# Editing a minibinder against a YCII-related protein

The target is a YCII-related domain-containing protein from Lactobacillales.

Target sequence: MNLFIATLKTQTRYTESEAFQQAKNIHADYYKALIPQGKFLMSGPALTEAGEFDGGIFVFRVESREVAKGIMAHDPLVQAGFSNYSLMEFNPILKHPALEAIFRIG

Starting binder: SDREILQPMFALLGKVDDPEDKEKFLELIDAFAKAAGGGNYEDYSRARAALLRFFFKLARKRRRRR

Here is the predicted structure of the unmutated complex.
Amino acid sequence: MNLFIATLKTQTRYTESEAFQQAKNIHADYYKALIPQGKFLMSGPALTEAGEFDGGIFVFRVESREVAKGIMAHDPLVQAGFSNYSLMEFNPILKHPALEAIFRIG
Amino acid sequence: SDREILQPMFALLGKVDDPEDKEKFLELIDAFAKAAGGGNYEDYSRARAALLRFFFKLARKRRRRR
């Protein structure tokens, strides 16, 4: 199991549409359903210096990059073409001891 | 439910290559989403029917290219 960090950015031309708002609601539920499986650890808004939304950050604990790519590829925002993502593997070699049981790297 | 209708629409939308088809599909999804949020069942039924009709038209079009 390794950690993966995804960044999700919405193309600005879509942010005003009702289609986008509905896809965003489904997108939220999609990641909530992954929590009981132990695959998804956390997500939240990335913010600008002014405190404005600048995309989402998602942290996965999965066995491979291919699994993480599969999770992102099935996000409704990505499927619809409203958002693009990037993905990087993260190795937290320095961390608060309380995170050892949550991350369970290896 | 509205979510059950919308999920396959979003899954197909990203696969539509024709820009005119993609724009029309998005317009119909928007119209359905707006009508679903309103209180008028006739508007909802009309928007849903138009969206579903176009969805199946696109699915048939993709089958013919195979």

Every structure and binding outcome here is computed rather than measured.

## L13F+K34Q

Is binding better after L13F+K34Q? No, it's predicted to be far worse. In the starting binder, our baseline, Leu13 on helix 1 rests against the target's Ala80 and Phe82, and Lys34 on helix 2 lies against its Glu18. The variant has no reliable pose, so crowding by the ring and loss of the charge are only guesses. The baseline stays.

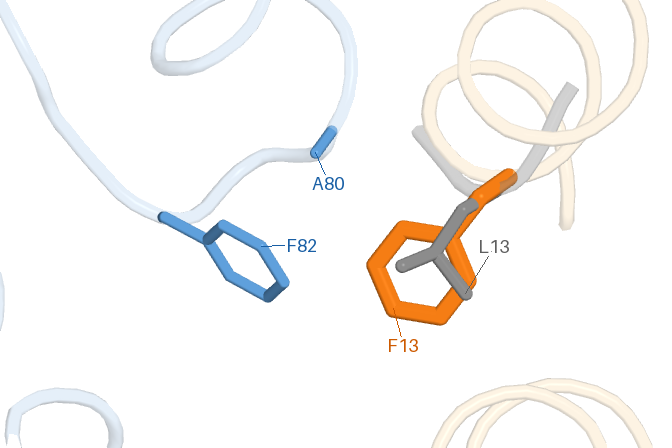
L13F laid onto the earlier design's pose near target Ala80 and Phe82, with the old side chain gray, the new one orange and target residues blue. In every panel, a dashed line is a polar contact in that particular model; a bond that most other predictions lack is treated as absent in the text.

## F10I+L26Y

Would you expect F10I+L26Y to destabilise the complex? Yes, it is likely destabilised, and badly. The binder's Phe10, on helix 1, nestles among target Ala19, Gln22, Ala23, Ile26, Ala80 and Phe82, while its Leu26, on helix 2, meets target Tyr14 and Phe82. The variant can't be placed with confidence. Isoleucine may underfill that largely nonpolar pocket, though the tyrosine could also be responsible.

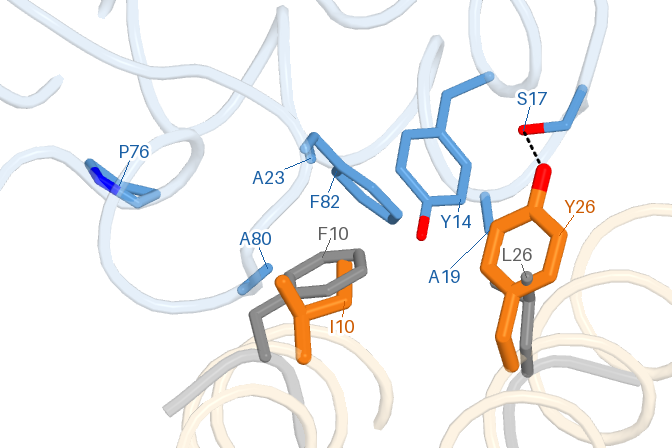
F10I+L26Y with target residues including Tyr14, Ala19, Ala23, Ala80 and Phe82.

## G37K

What's the likely effect of G37K? A predicted gain in binding. The binder's Gly37, on helix 2, has no lasting contact with the target. Lysine reaches the target's Glu18, lies against it and forms a salt bridge, which plausibly explains the gain. G37K joins the baseline.

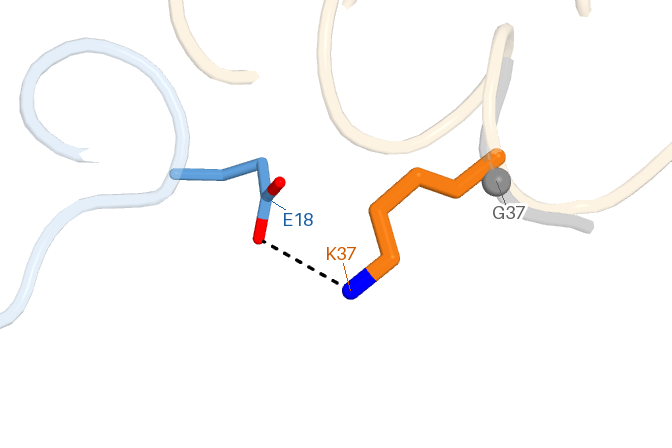
G37K beside target Glu18.

## L26F+F32Y

Is L26F+F32Y worth synthesizing for tighter binding? Yes, the prediction says it likely is. The binder's Phe26 keeps leucine's contacts with target Tyr14 and Phe82 and adds Ser17 and Ala19. Target Ala19 also trades the binder's Ile29 for closer packing with its Asp30.

Binder position 32, on helix 2, stays off the interface. A broader ring beside the target's aromatic residues is the natural explanation, but neither edit is tested alone. Both carry forward.

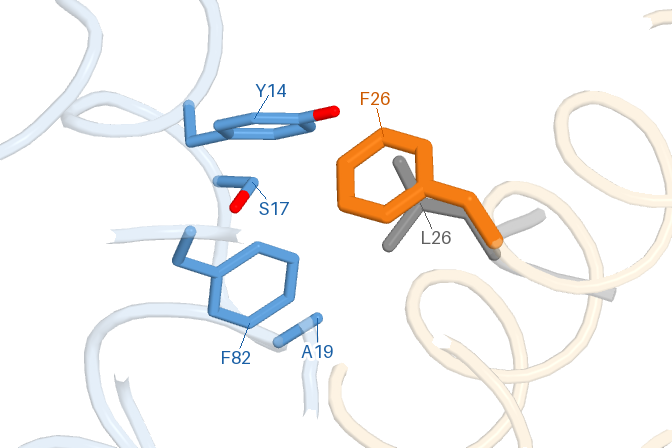
L26F with target Tyr14, Ser17, Ala19 and Phe82.

## K22R

Could K22R cost the binder some of its grip? No, the modelled grip stays about as before. This swap on the binder's helix 2 keeps a positive charge, and neither side chain holds on to the target. The baseline keeps its lysine.

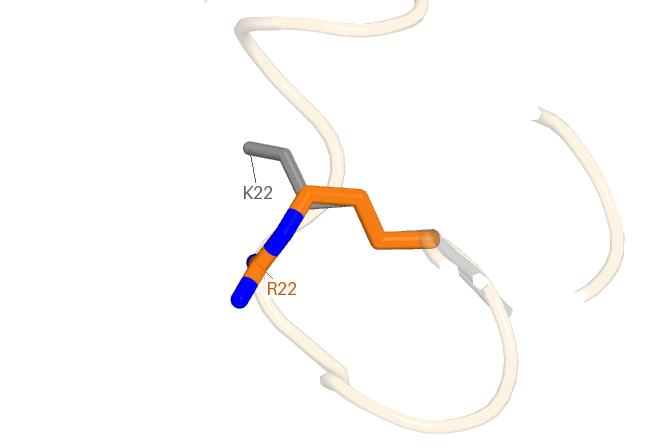
K22R, with no target residue near enough to draw.

## L13F+D30N

With budget only for better binders, does L13F+D30N qualify? It doesn't; predicted binding goes down. The binder's Phe13 still meets target Ala80 and Phe82. Its Asn30 keeps aspartate's hydrogen bonds to the backbone of target Glu18 and Ala19, but stops packing against Ser17 and Ala19.

The binder's Ile29 regains target Ala19, but its Lys34 leaves Glu18, and its Phe10 and Gly14 lose their backbone hydrogen bonds to target Ala80 and Gln79. Perhaps the larger ring props helix 1 away, or a neutral side chain holds the target's backbone NH groups less well.

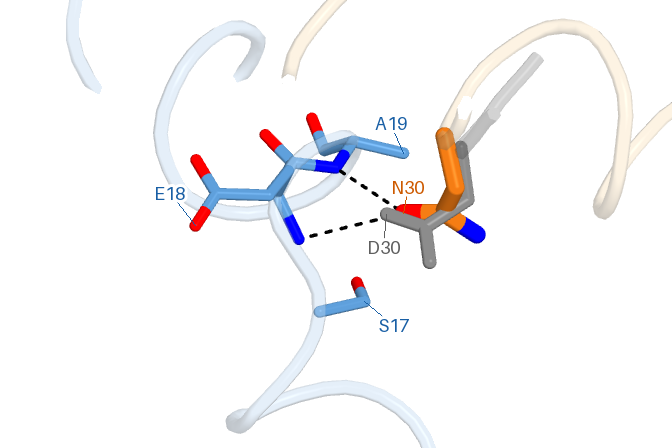
D30N with target Ser17, Glu18 and Ala19.

## F10W+G14N

Does F10W+G14N improve binding? No, the prediction is much worse, with no trustworthy pose. Both edits add bulk where the binder's helix 1 comes close enough for its backbone to hydrogen-bond with that of target Ala80 and Gln79. There may be no room for tryptophan, or for a side chain in place of glycine.

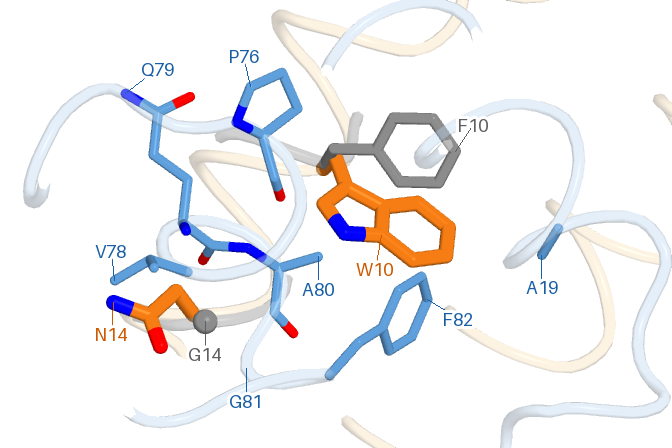
F10W+G14N laid onto the earlier design's pose near target Ala19, Gln79, Ala80 and Phe82.

## F10M+A11H

Should we expect F10M+A11H to destabilise the complex? Yes, a large loss of stability is predicted. The binder's His11 packs against and hydrogen-bonds to target Gln79, which alanine only grazes. But its Met10 retains just target Ala23 and Phe82, and the backbone bond to Ala80 disappears. Binder Leu13 also leaves target Ala80, and binder Gly14 loses its bond to Gln79. A new polar contact seems unable to make up for a poorly filled pocket.

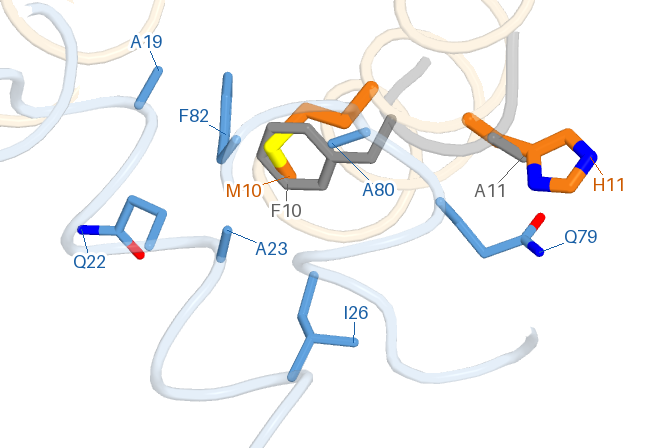
F10M+A11H with target residues including Ala23, Gln79, Ala80 and Phe82.

## K22R+F25L

What is K22R+F25L likely to do? Likely nothing much to binding. Both positions are on the binder's helix 2, and neither engages the target before or after. The binder's Ile29 picks up target Ala19 without evident benefit, and the baseline stands.

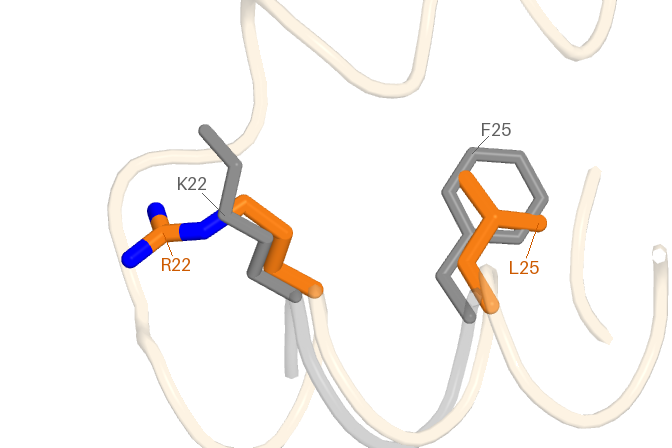
K22R+F25L, with no target residue within drawing range.

## R3N+A11S

Is R3N+A11S worth making if the goal is tighter binding? No, it's predicted to bind worse. Near the start of the binder's helix 1, Arg3 lies against target Ile26 and forms a salt bridge with Asp29. Short, neutral asparagine keeps only the Ile26 contact. The binder's Ser11, like alanine, just brushes target Gln79, while its Phe10 loses Gln22 and its Leu13 loses Ala80. The missing salt bridge is a reasonable suspect, though serine may contribute.

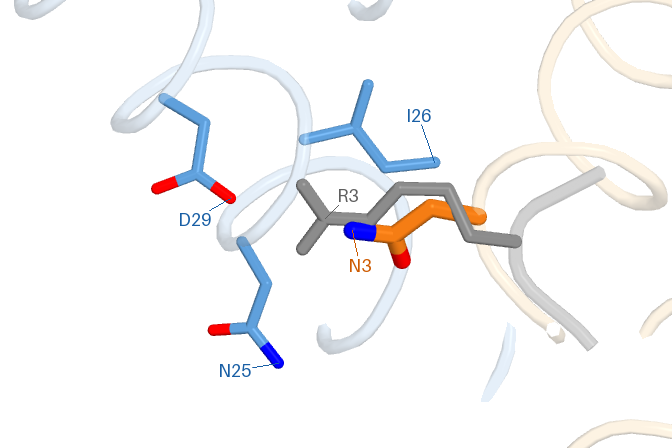
R3N with target Asn25, Ile26 and Asp29.

## A36I

Could A36I loosen the binder's grip? No, the predicted grip is much the same. Alanine at this spot on the binder's helix 2 has no stable target contact, and isoleucine only skims target Gln22. The binder's Ile29 again meets target Ala19. The added bulk probably buries too little surface to matter, and it isn't kept.

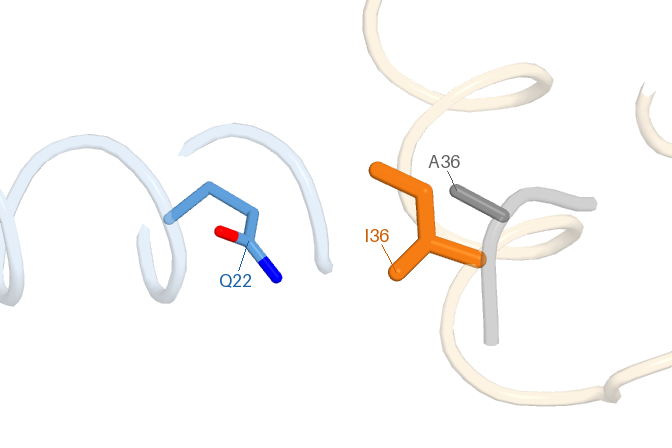
A36I beside target Gln22.

## R66Q

Does R66Q earn a place in a budget reserved for improvements? It doesn't; computed binding is flat. The binder's last residue sits in its tail, away from the target with or without its charge. The binder's Arg3 adds packing against target Asp29, but the baseline stays.

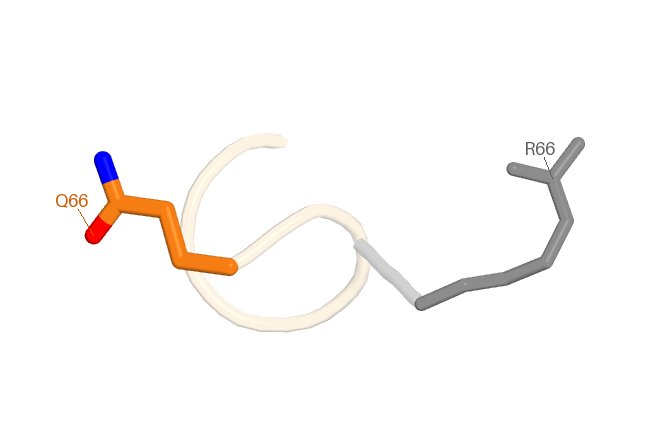
R66Q with the old binder laid onto the new pose and no target residue near enough to draw.

## L6I+I29Y

Is binding better with L6I+I29Y? No, it's modelled as far worse. The binder's Leu6, on helix 1, leans on target Gln22, and its Ile29, on helix 2, grazes Ala19. No dependable pose emerges for the variant. Tyrosine may be too big for that gap, or isoleucine's branching near the backbone may spoil the fit at position 6.

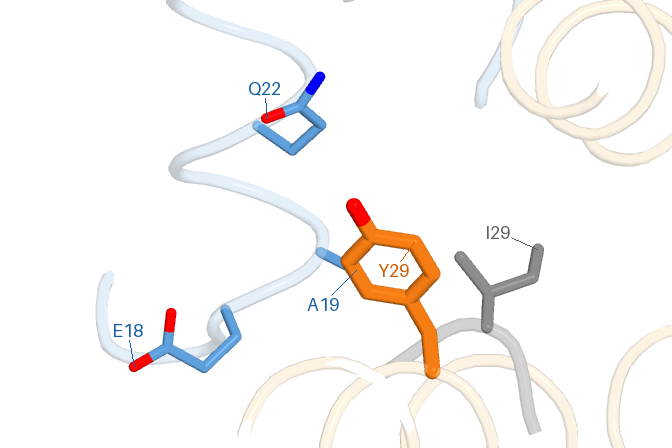
I29Y with target Glu18, Ala19 and Gln22.

## A11R+A33K

Would A11R+A33K be expected to destabilise the complex? Yes, likely severely, and the pose becomes uncertain. The binder's Ala11 is beside target Gln79, and its Ala33, on helix 2, sits against Glu18. Lysine near a glutamate sounds attractive, but where a methyl group already touches, a long side chain may not fit. The arginine could also be at fault.

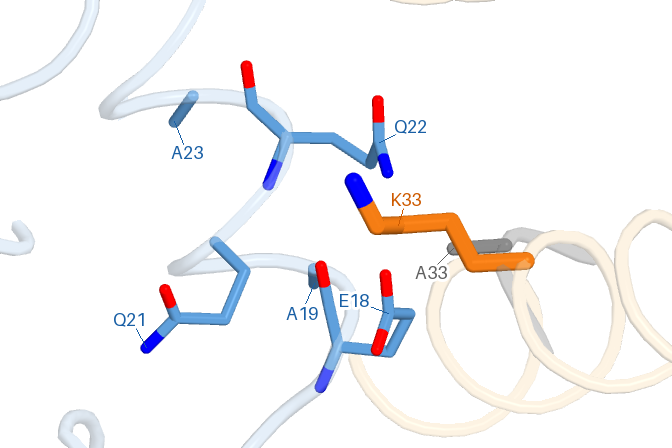
A33K laid onto the earlier design's pose near target Glu18, Ala19 and Gln22.

## L13W+F26M

What effect is L13W+F26M likely to have? A large predicted loss in binding. The binder's Trp13 keeps target Ala80 and Phe82 and adds Tyr14, but its Met26 gives up Ser17 and Ala19. Binder Phe10 leaves target Gln22, and helix 1's backbone bonds to Gln79 and Ala80 vanish, as they do with L13F+D30N. That suggests bulk at position 13 displaces the helix, although losing the ring at 26 may matter too.

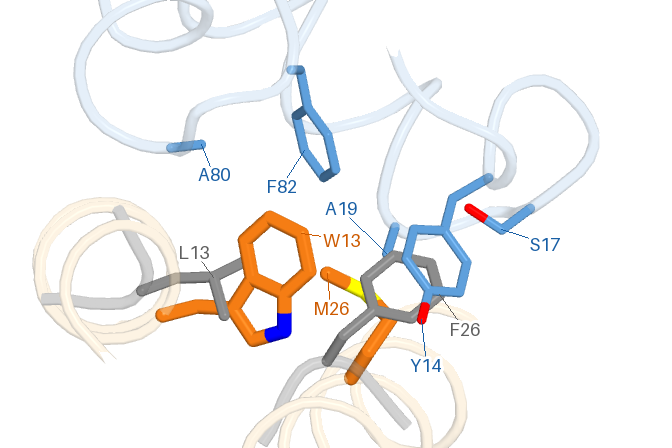
L13W+F26M with target Tyr14, Ser17, Ala19, Ala80 and Phe82.

## R3K+K37L

Is R3K+K37L worth synthesizing for a tighter complex? No, it probably binds far worse. The binder's Lys3 preserves arginine's contact with target Ile26 and the salt bridge to Asp29. Its Leu37 touches target Glu18 but cannot pair with the charge. Losing that salt bridge fits the earlier gain from G37K, though the contacts don't fully explain so steep a drop.

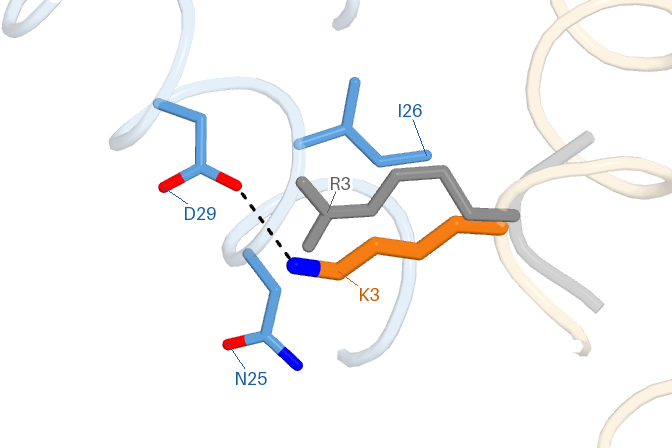
R3K with target Asn25, Ile26 and Asp29.

## F10L+A11T

Could F10L+A11T weaken the binder's hold? Yes, the predicted grip loosens. The binder's Leu10 reaches target Ala23, Ala80 and Phe82, but misses Ala19, Gln22 and Ile26. Its Thr11 only grazes target Gln79, its Leu13 leaves Ala80, and helix 1's backbone hydrogen bonds to the target are gone. Being hydrophobic seems insufficient at position 10, although every replacement there comes with a second edit.

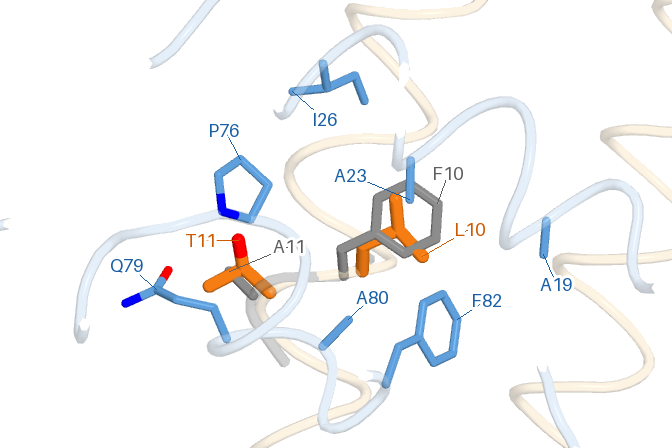
F10L+A11T with target residues including Ala19, Ala23, Ile26, Gln79, Ala80 and Phe82.

## Q7I+K22R

If only improvements get funded, does Q7I+K22R qualify? It qualifies; predicted binding goes up. On the binder's helix 1, Ile7 rests against target Ile26 as glutamine does, but offers a nonpolar partner for a nonpolar side chain. The binder's Arg22 stays off the target, while its neighbour Glu23 gains a hydrogen bond to target Tyr14. Since K22R alone changes little, Q7I probably drives the gain. Both edits enter the baseline.

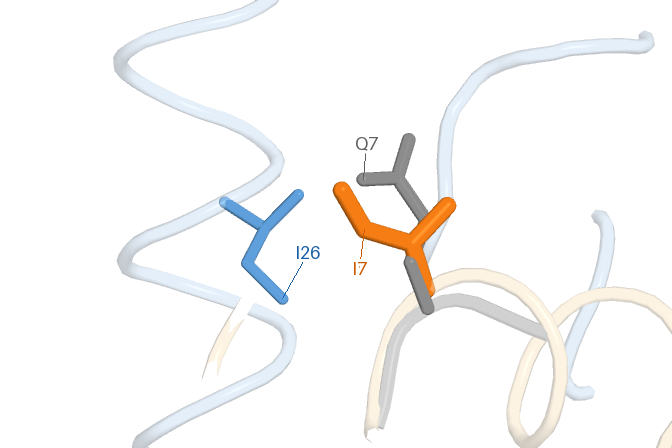
Q7I beside target Ile26.

## S45N+R64A

Is binding better after S45N+R64A? Not better; it's predicted to be about unchanged. Both positions lie on the binder's helix 3, and neither the old nor the new side chains engage the target. The baseline stands.

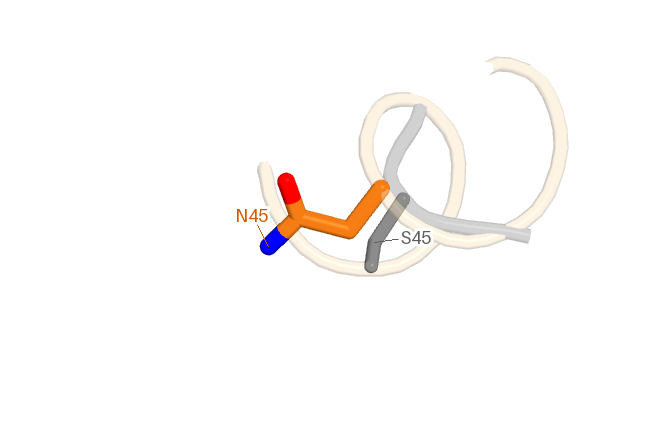
S45N, with no target residue close enough to show.

## What this target wants

The best design carries Q7I+K22R+L26F+F32Y+G37K. It is predicted to bind far better than the start, with a confidently modelled interface.

Best design: SDREILIPMFALLGKVDDPEDREKFFELIDAYAKAAKGGNYEDYSRARAALLRFFFKLARKRRRRR

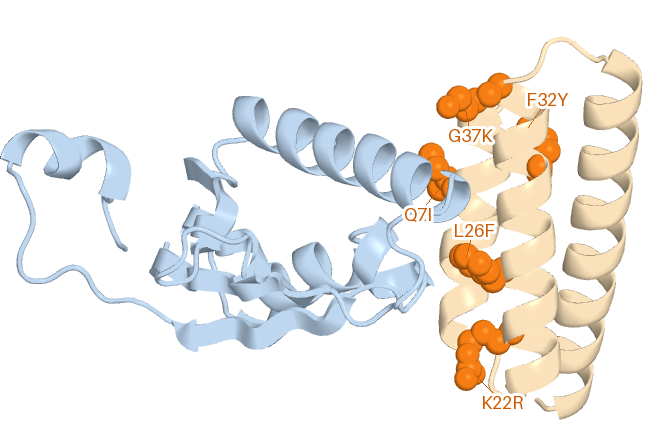
The whole final complex, with the target pale blue, the binder pale orange and side chains that differ from the start as orange spheres.

The predictions favor a nonpolar centre. Phenylalanine at binder position 10 fills the pocket between the target's Ala19–Ile26 stretch and its Ala80 and Phe82. Another at binder position 26 covers target Tyr14, Ser17, Ala19 and Phe82. Around them, the binder's Leu6, Ile7 and Leu13 meet target Gln22, Ile26 and the Ala80–Phe82 patch, respectively.

At the edges, they favor positive charges at binder positions 3 and 37, paired with target Asp29 and Glu18. The binder's Lys34 also lies against Glu18, its Asp30 bonds to the backbone of Glu18 and Ala19, and its Glu23 bonds to Tyr14. Small residues at binder positions 11, 14 and 33 appear to allow a close approach, preserving the backbone hydrogen bonds to target Gln79 and Ala80.

The predictions argue against replacing the binder's Phe10, enlarging Leu13, Ile29 or those small residues, and giving up either salt bridge, though these warnings come from paired edits. The edits tried on the binder's helix 3 and tail make little predicted difference.